Client: An arginine on a strand, with more arginines on the helices nearby, marks this site on the YCII-related domain-containing protein from Demequina.

The target sequence is: MSLYAIHYTYDERADERAALRPEHLAHFRALADAGKVPAIGRYGDDLHPGALIIVDVDSLDEATAIVTEDPYVRAGLVPEHGIREWPAFGAWPGRDFPA

The starting minibinder, 86 residues long, is: SKEEEARRLSEILRESLKELRDLFEEYLGIPNLTPEEEDEFVEKESAIVTIIMEALRQLEEVNEELYREFKKEAKSLFNEFDKFFI

Folding the sequences together gives this model.
């Protein structure tokens, strides 16, 4: 198993993302419950709207499937994404997955 | 009439957009929501957004100018709070 860093780029369609947010969160909640998403968050700066999703999976193919099955991606609401293997170590204390 | 329907939909939209803003403002100040609070927020947001989207869909059919105005207002609200959500 390895960690992969997934980078999403968002655009101005925040209304469309909000409409799909329950399904989007359910997708990642199920993966987090299975131990496959140790971290997920919104970039906090004002440069470019987007998210970082860290996944702990067996392969790049599995990481790719997580992206392609995301309701945001299925709806075309993620104009650009990237996936990079990120073989890192450490704990993420004090941060819970949002509902 | 189309005029009566547009007035009804506009009132729904004004009320729902206010309710959504109130919900966002209520939950943004909570640094570590419990799982129950997170579930509650998502359920409330989903219900309000459903009402807004359906009212916008219907308004487009009866008054395109008002539809565009409320769509812009809704989009502005969602973008204002977007950075707080994944």
């Amino acid at each position: 198993m390895s960690l992969y860093a997934i980078h999403y780029t968002y655009d101005e369609r925040a209304d469309e993302r909000a409409a799909l947010r329950p399904e989007h969160l359910a997708h990642f909640r199920a993966l987090a419950d299975a131990g496959k998403v140790p971290a997920i968050g919104r970039y906090g700066d004002d440069l470019h709207p987007g998210a970082l999703i860290i996944v702990d999976v067996d392969s790049l193919d599995e990481a790719t499937a997580i992206v392609t099955e995301d309701p945001y991606v299925r709806a075309g609401l993620v104009p650009e994404h990237g996936i990079r293997e990120w073989p890192a170590f450490g704990a993420w204390p004090g941060r819970d997955f949002p509902a | 009439s189309k005029e009566e329907e547009a007035r009804r939909l506009s009132e729904i939209l004004r009320e729902s957009l206010k309710e959504l803003r109130d919900l966002f403002e209520e939950y943004l100040g909570i640094p570590n929501l419990t799982p129950e609070e997170e579930d509650e927020f998502v359920e409330k947001e989903s219900a309000i957004v459903t009402i807004i989207m359906e009212a916008l869909r219907q308004l487009e059919e009866v008054n395109e100018e008002l539809y565009r105005e409320f769509k812009k207002e809704a989009k502005s609200l969602f973008n204002e709070f977007d950075k707080f959500f994944i």

Consultant: That arginine is the target's R42. The binder faces the site with its second and third helices and its C-terminal tail. All structures and binding effects here are computed, not measured.

Client: The first design makes M53Y and K75H. Binder M53 rests against target D15, while K75 only grazes E12 and D15.

Consultant: The modelled interaction gets weaker. Y53 hydrogen-bonds to the backbone of target D15 and touches A19, and H75 stays peripheral. These contacts don't explain the loss, and neither substitution carries forward.

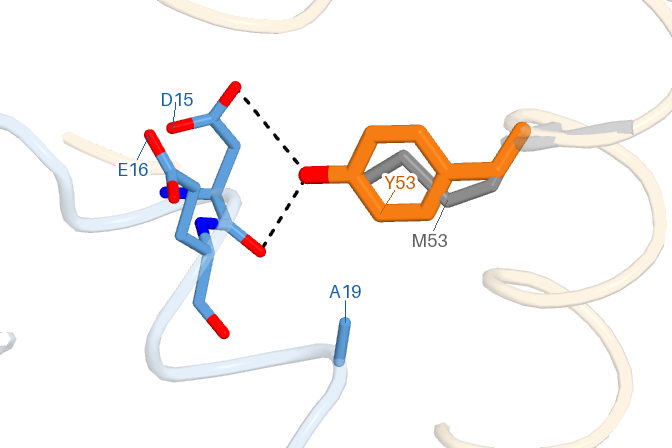
M53Y beside target D15, E16 and A19, with the old side chain gray, the new one orange and target residues blue. Dashes in these pictures mark polar contacts in a single prediction; the discussion ignores those that don't recur across predictions.

Client: What about V42T with I86E? Binder V42 touches target P22 and L25. I86 lies against L25, I40, G41 and R42, and its backbone hydrogen-bonds to Y72.

Consultant: The pair is expected to reduce affinity sharply, and the model cannot place the binder reliably. Both substitutions put polar groups against largely nonpolar surface, which may be the cost.

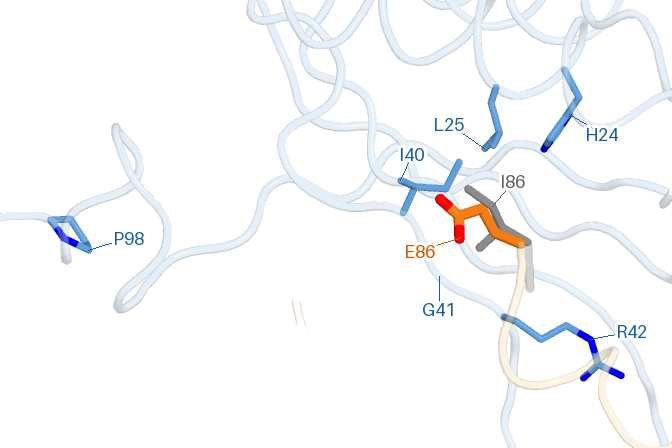
I86E among target H24, L25, I40, G41 and R42.

Client: And V42A with D82E? The valine is on target P22 and L25 as before. Binder D82 touches A14, forms salt bridges with R17 and R42, and hydrogen-bonds to R42 through its backbone.

Consultant: This is more likely to bind, by the model, and becomes the working design. A42 keeps target P22. E82 loses the backbone bond but adds a salt bridge to R21. Binder S46 gains a hydrogen bond to the backbone of target A19, while F85 loses contacts. A smaller residue at 42 may let the helix settle differently, though either substitution could be responsible.

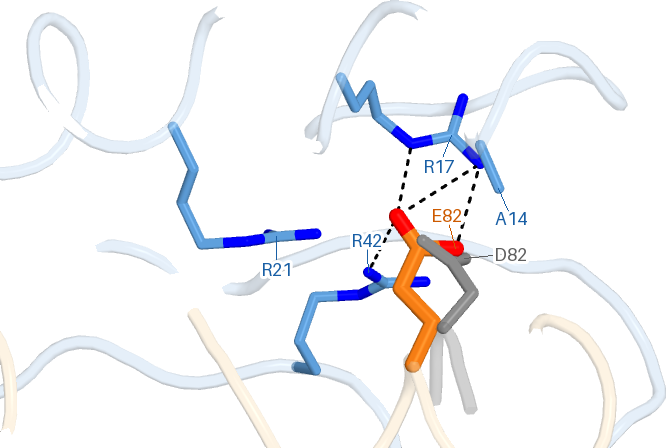
D82E with target A14, R17, R21 and R42.

Client: How does E38P fare? Binder E38, in the second helix, only brushes target L25 and R29.

Consultant: The modelled interaction gets much weaker, with no dependable bound arrangement. There is little contact to lose, so proline probably distorts the helix, as it lacks the amide hydrogen for a helical hydrogen bond.

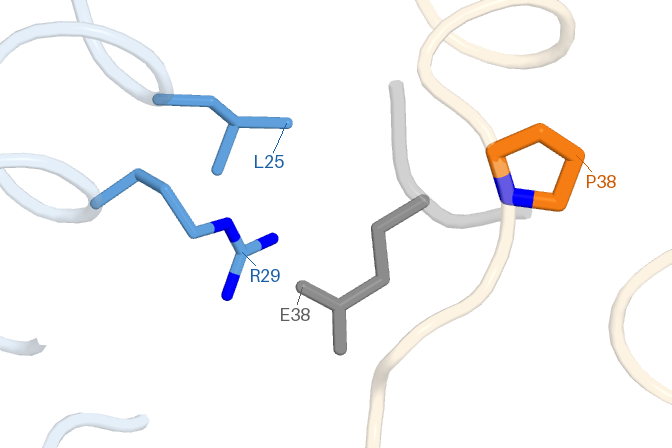
E38P laid onto the earlier design's pose, near target L25 and R29.

Client: Take F81I with I86P. Binder F81 has no lasting target contact. I86 now touches target L25 and I40, with a backbone hydrogen bond to R21.

Consultant: Together they are expected to enhance affinity, and both join the working design. I81 stays off the target. P86 covers L25, I40 and G41, and its backbone bonds to H24. Binder F85 settles on target R21 and L25, and E82 regains its backbone bond to R42. Proline may stiffen the tail in a useful shape, but I81 could contribute indirectly.

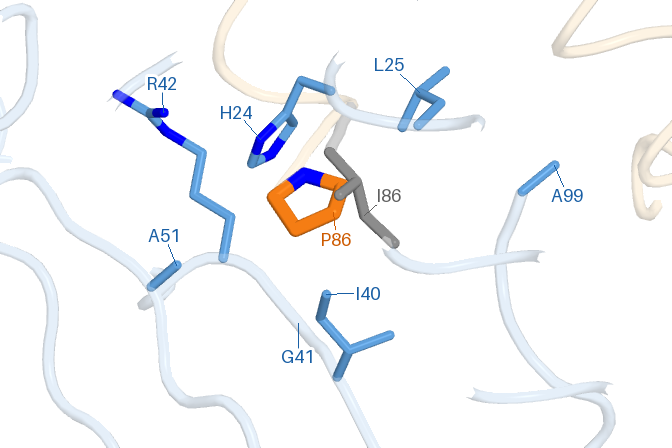
I86P among target H24, L25, I40, G41 and R42.

Client: What of A42L and P86T? Binder A42 sits against target R21 and P22, and P86 has the contacts you just described.

Consultant: By the model, binding becomes far less likely, and no trustworthy complex emerges. Leucine may crowd the helix contact, and threonine may loosen the tail. The two effects can't be separated.

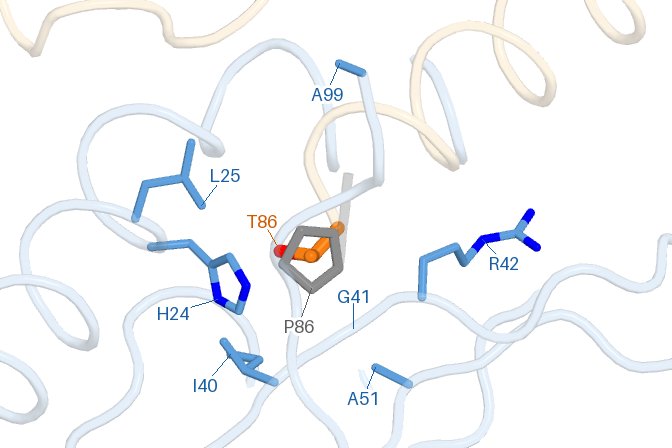
P86T with target H24, L25, I40, G41 and R42.

Client: Then E43Y with F85Q? Binder E43 touches target P22, and F85 lies across R21 and L25.

Consultant: Predicted affinity drops steeply. Y43 still touches target P22, but Q85 keeps only R21, and binder E82 and P86 lose some contacts too. Glutamine probably cannot replace a ring against leucine, although the tyrosine may share the blame.

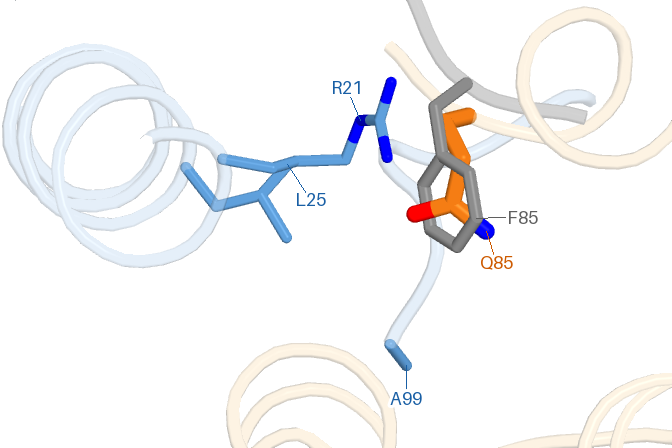
F85Q near target R21 and L25.

Client: T50K comes alone. Binder T50, in the second helix, hardly reaches target A19.

Consultant: The modelled interaction gets stronger, so K50 enters the working design. It now packs against target A19, with no salt bridge showing. The likely gain is lysine's long hydrocarbon stem, perhaps helped by its greater preference for helices.

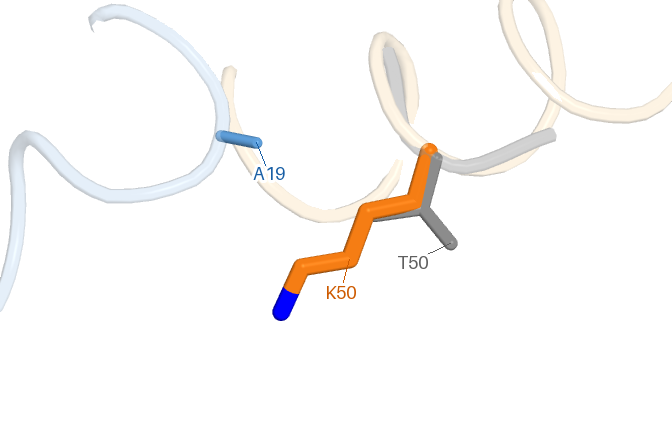
T50K next to target A19.

Client: How about S46A and F85I? Binder S46 touches target A19 and P22 and hydrogen-bonds to the A19 backbone. F85 covers R21 and L25, with its backbone bonded to R42.

Consultant: A large reduction in affinity is expected. A46 keeps the packing but has no hydroxyl for the hydrogen bond. I85 retains only target R21, suggesting that a branched side chain cannot span what the flat ring does. Either loss could matter.

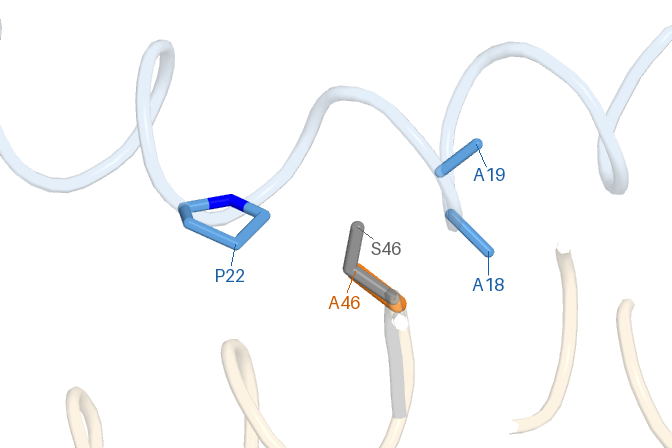
S46A with target A18, A19 and P22.

Client: And F85Y by itself, replacing that same ring on target R21 and L25?

Consultant: The design is much less likely to bind, by the model. Y85 still touches both residues, but its backbone bond to target R42 is gone, and binder A42 and E45 lose packing on R21 and A18, respectively. The added hydroxyl may be hard to accommodate, shifting the tail and the neighboring helix.

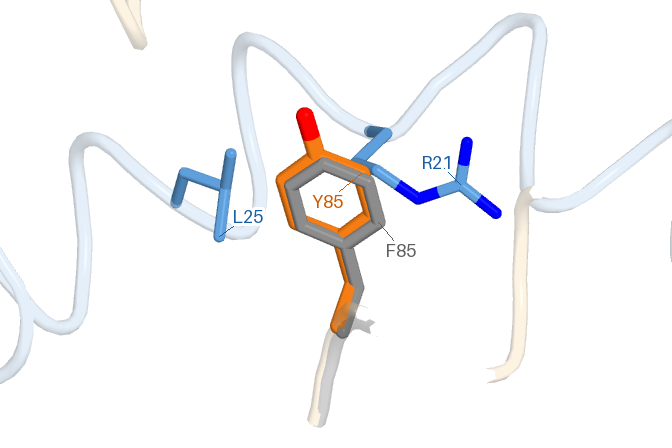
F85Y against target R21 and L25.

Client: Consider E45I with S46A. Binder E45 touches target A18 and forms a salt bridge with R21. S46 again starts on A19 and P22, with its hydrogen bond.

Consultant: This pair is expected to reduce affinity. I45 makes no consistent contact, A46 keeps only its packing, and binder A42 comes away from target R21 and P22. Losing the polar links probably loosens the helix. The decline is milder than with S46A and F85I, hinting that F85I matters in that pairing.

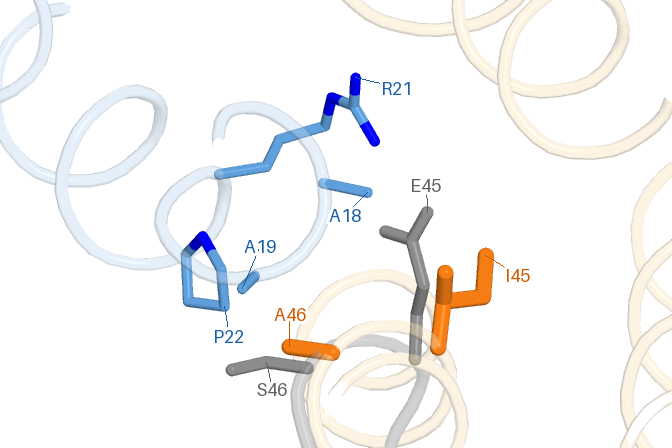
S46A and E45I near target A18, A19, R21 and P22.

Client: What happens with V49I and E82S? Binder V49 rests on target A18 and A19. E82 touches A14, forms salt bridges with R17 and R42, and has its backbone bond to R42.

Consultant: The modelled interaction weakens greatly. I49 touches the same alanines, whereas S82 keeps only the backbone bond. Removing the negative charge between the target's arginines is the likelier cause, though it isn't isolated.

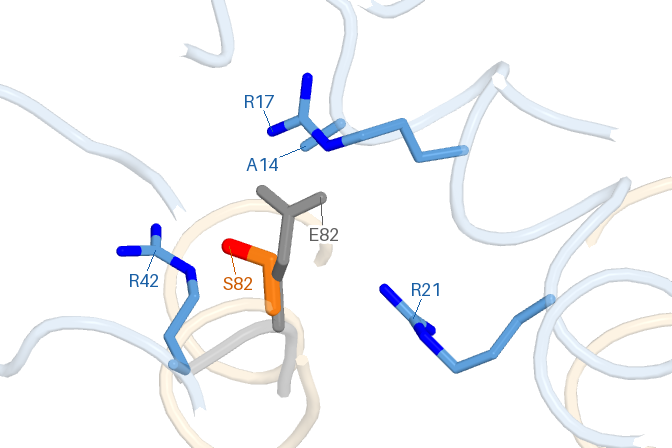
E82S with target A14, R17, R21 and R42.

Client: And D39E? Binder D39 forms a salt bridge with target R29.

Consultant: Predicted affinity is essentially unchanged, so the working design keeps D39. E39 preserves the salt bridge and adds some packing on target R29. Either acid seems to reach this flexible partner.

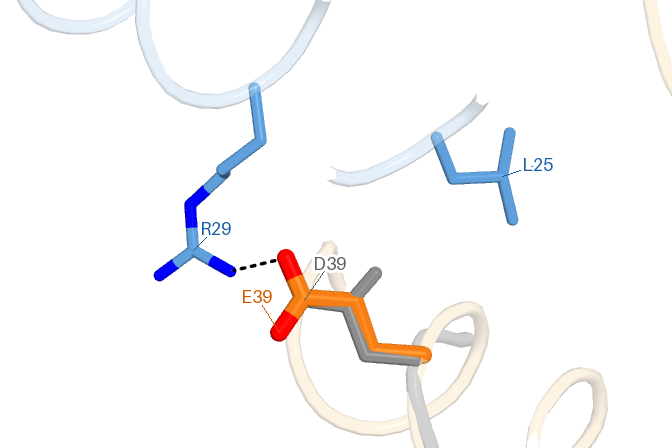
D39E near target L25 and R29.

Client: What about I51V? Binder I51 is in the second helix and has no regular contact with the target.

Consultant: Binding is about as likely as before, by the model, and I51 stays. V51 makes no steady contact either, so trimming a carbon here apparently leaves the interface alone.

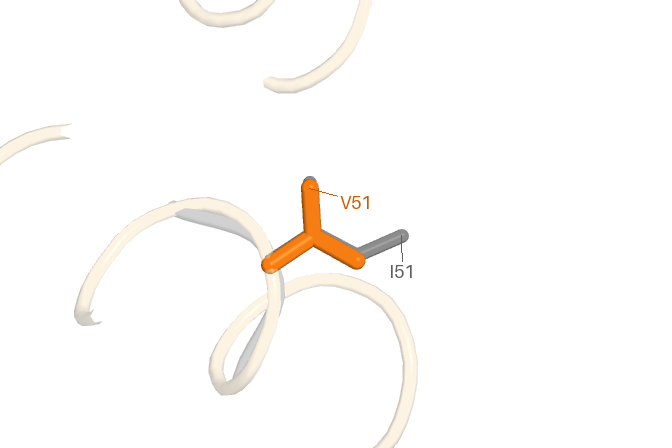
I51V, with no target residue close enough to be drawn.

Client: Suppose S46M comes with E82W. Binder S46 hydrogen-bonds to the backbone of target A19, and E82 pairs with R17 and R42.

Consultant: Affinity is expected to fall heavily, and the binder's position becomes uncertain. Methionine cannot stand in for the hydroxyl, and tryptophan offers the arginines no countercharge. Both also add bulk, so crowding is plausible.

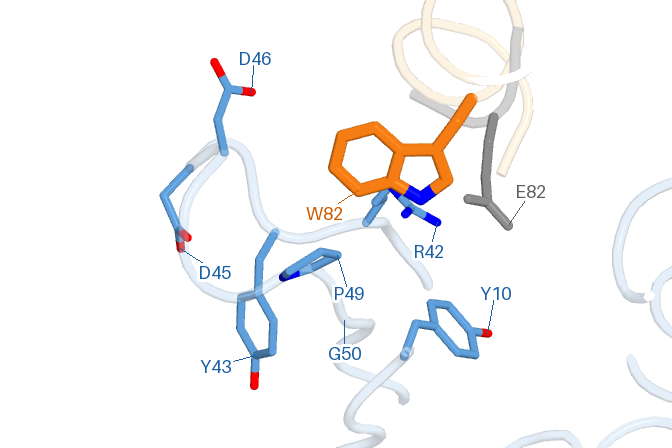
E82W laid onto the earlier design's pose, near target Y10, R42, Y43, D45 and D46.

Client: And E82D with K83Y? Binder E82 holds those same salt bridges, and K83 makes one with target D46.

Consultant: The modelled interaction is about as strong, and the working design stands. D82 pairs with target R17, R21 and R42. Y83 trades its salt bridge for packing and a hydrogen bond to the backbone of G44. Charge at 82 seems more important than length, so the earlier gain may owe more to V42A, although compensation by Y83 is possible.

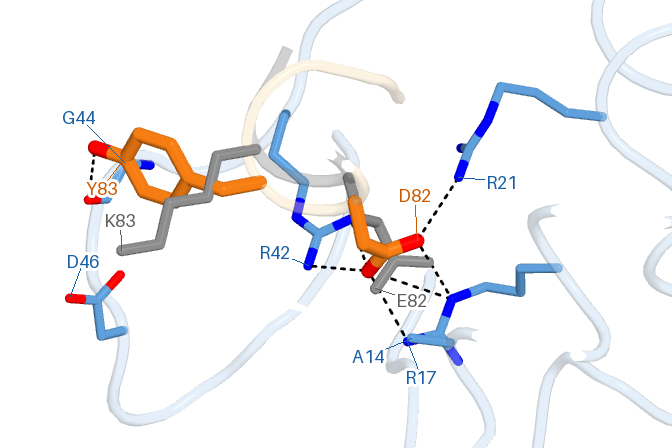
E82D and K83Y with target A14, R17, R21, R42, G44 and D46.

Client: How do F78W and E82R do? Binder F78 lies on target A14 and D15, and E82 sits between R17 and R42.

Consultant: The model makes binding far less likely. W78 shifts to target D15 and A18, while R82 brings a positive charge close to R21 and R42. Repulsion is the natural reading, though the larger ring may contribute.

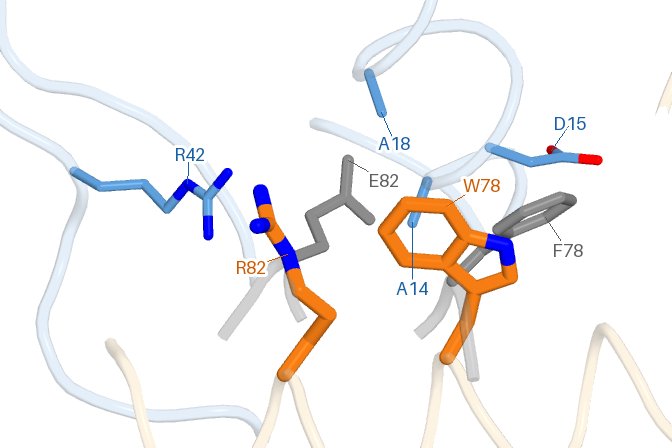
E82R and F78W near target A14, D15, A18 and R42, with the old binder laid onto the new pose.

Client: And E45G? Binder E45 touches target A18 and pairs with R21.

Consultant: This substitution is expected to reduce affinity severely. G45 has no sustained contact, and binder E82 loses its backbone bond to target R42. The design containing E45I also lacks the salt bridge yet suffers less, so glycine probably destabilizes the helix as well.

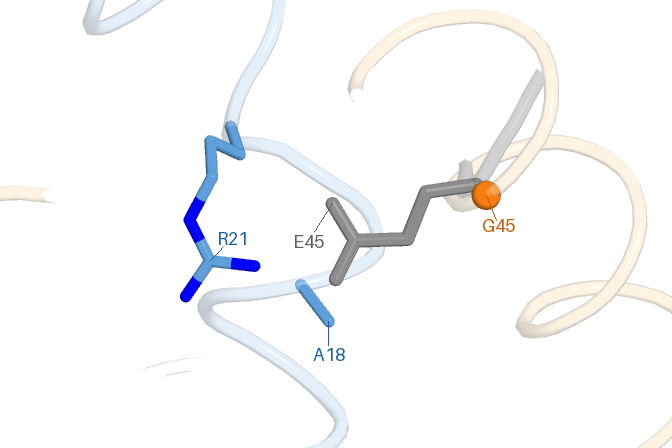
E45G beside target A18 and R21.

Client: Which design comes out best overall?

Consultant: The one carrying V42A, T50K, F81I, D82E and I86P. It is far more likely to bind than the start, by the model, and its interface is predicted with confidence.

Its sequence is: SKEEEARRLSEILRESLKELRDLFEEYLGIPNLTPEEEDEFAEKESAIVKIIMEALRQLEEVNEELYREFKKEAKSLFNEIEKFFP

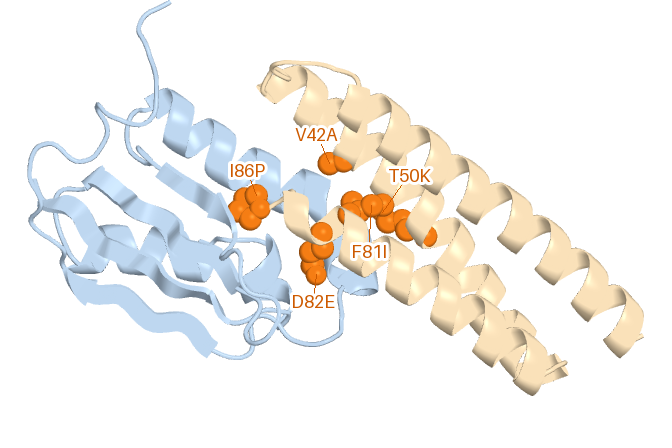
The whole final complex, with the target pale blue, the binder pale orange and side chains that differ from the start as orange spheres.

Client: So what does this target want from a binder?

Consultant: The predictions favor acids facing its arginines: glutamate or aspartate at binder 82 for target R17 and R42, glutamate at 45 for R21, and either acid at 39 for R29. Along the second helix, they favor a small alanine at 42 against target P22, serine at 46 for the A19 backbone, and lysine at 50 lying on A19. In the tail, they favor phenylalanine at 85 across target R21 and L25, and proline at 86 on L25, I40 and G41.

They disfavor proline at binder 38, glycine at 45 and even tyrosine at 85. With less certainty, because those substitutions come in pairs, they also argue against bulk at 42 or 46, polar side chains at 86, and a neutral or positive residue at 82.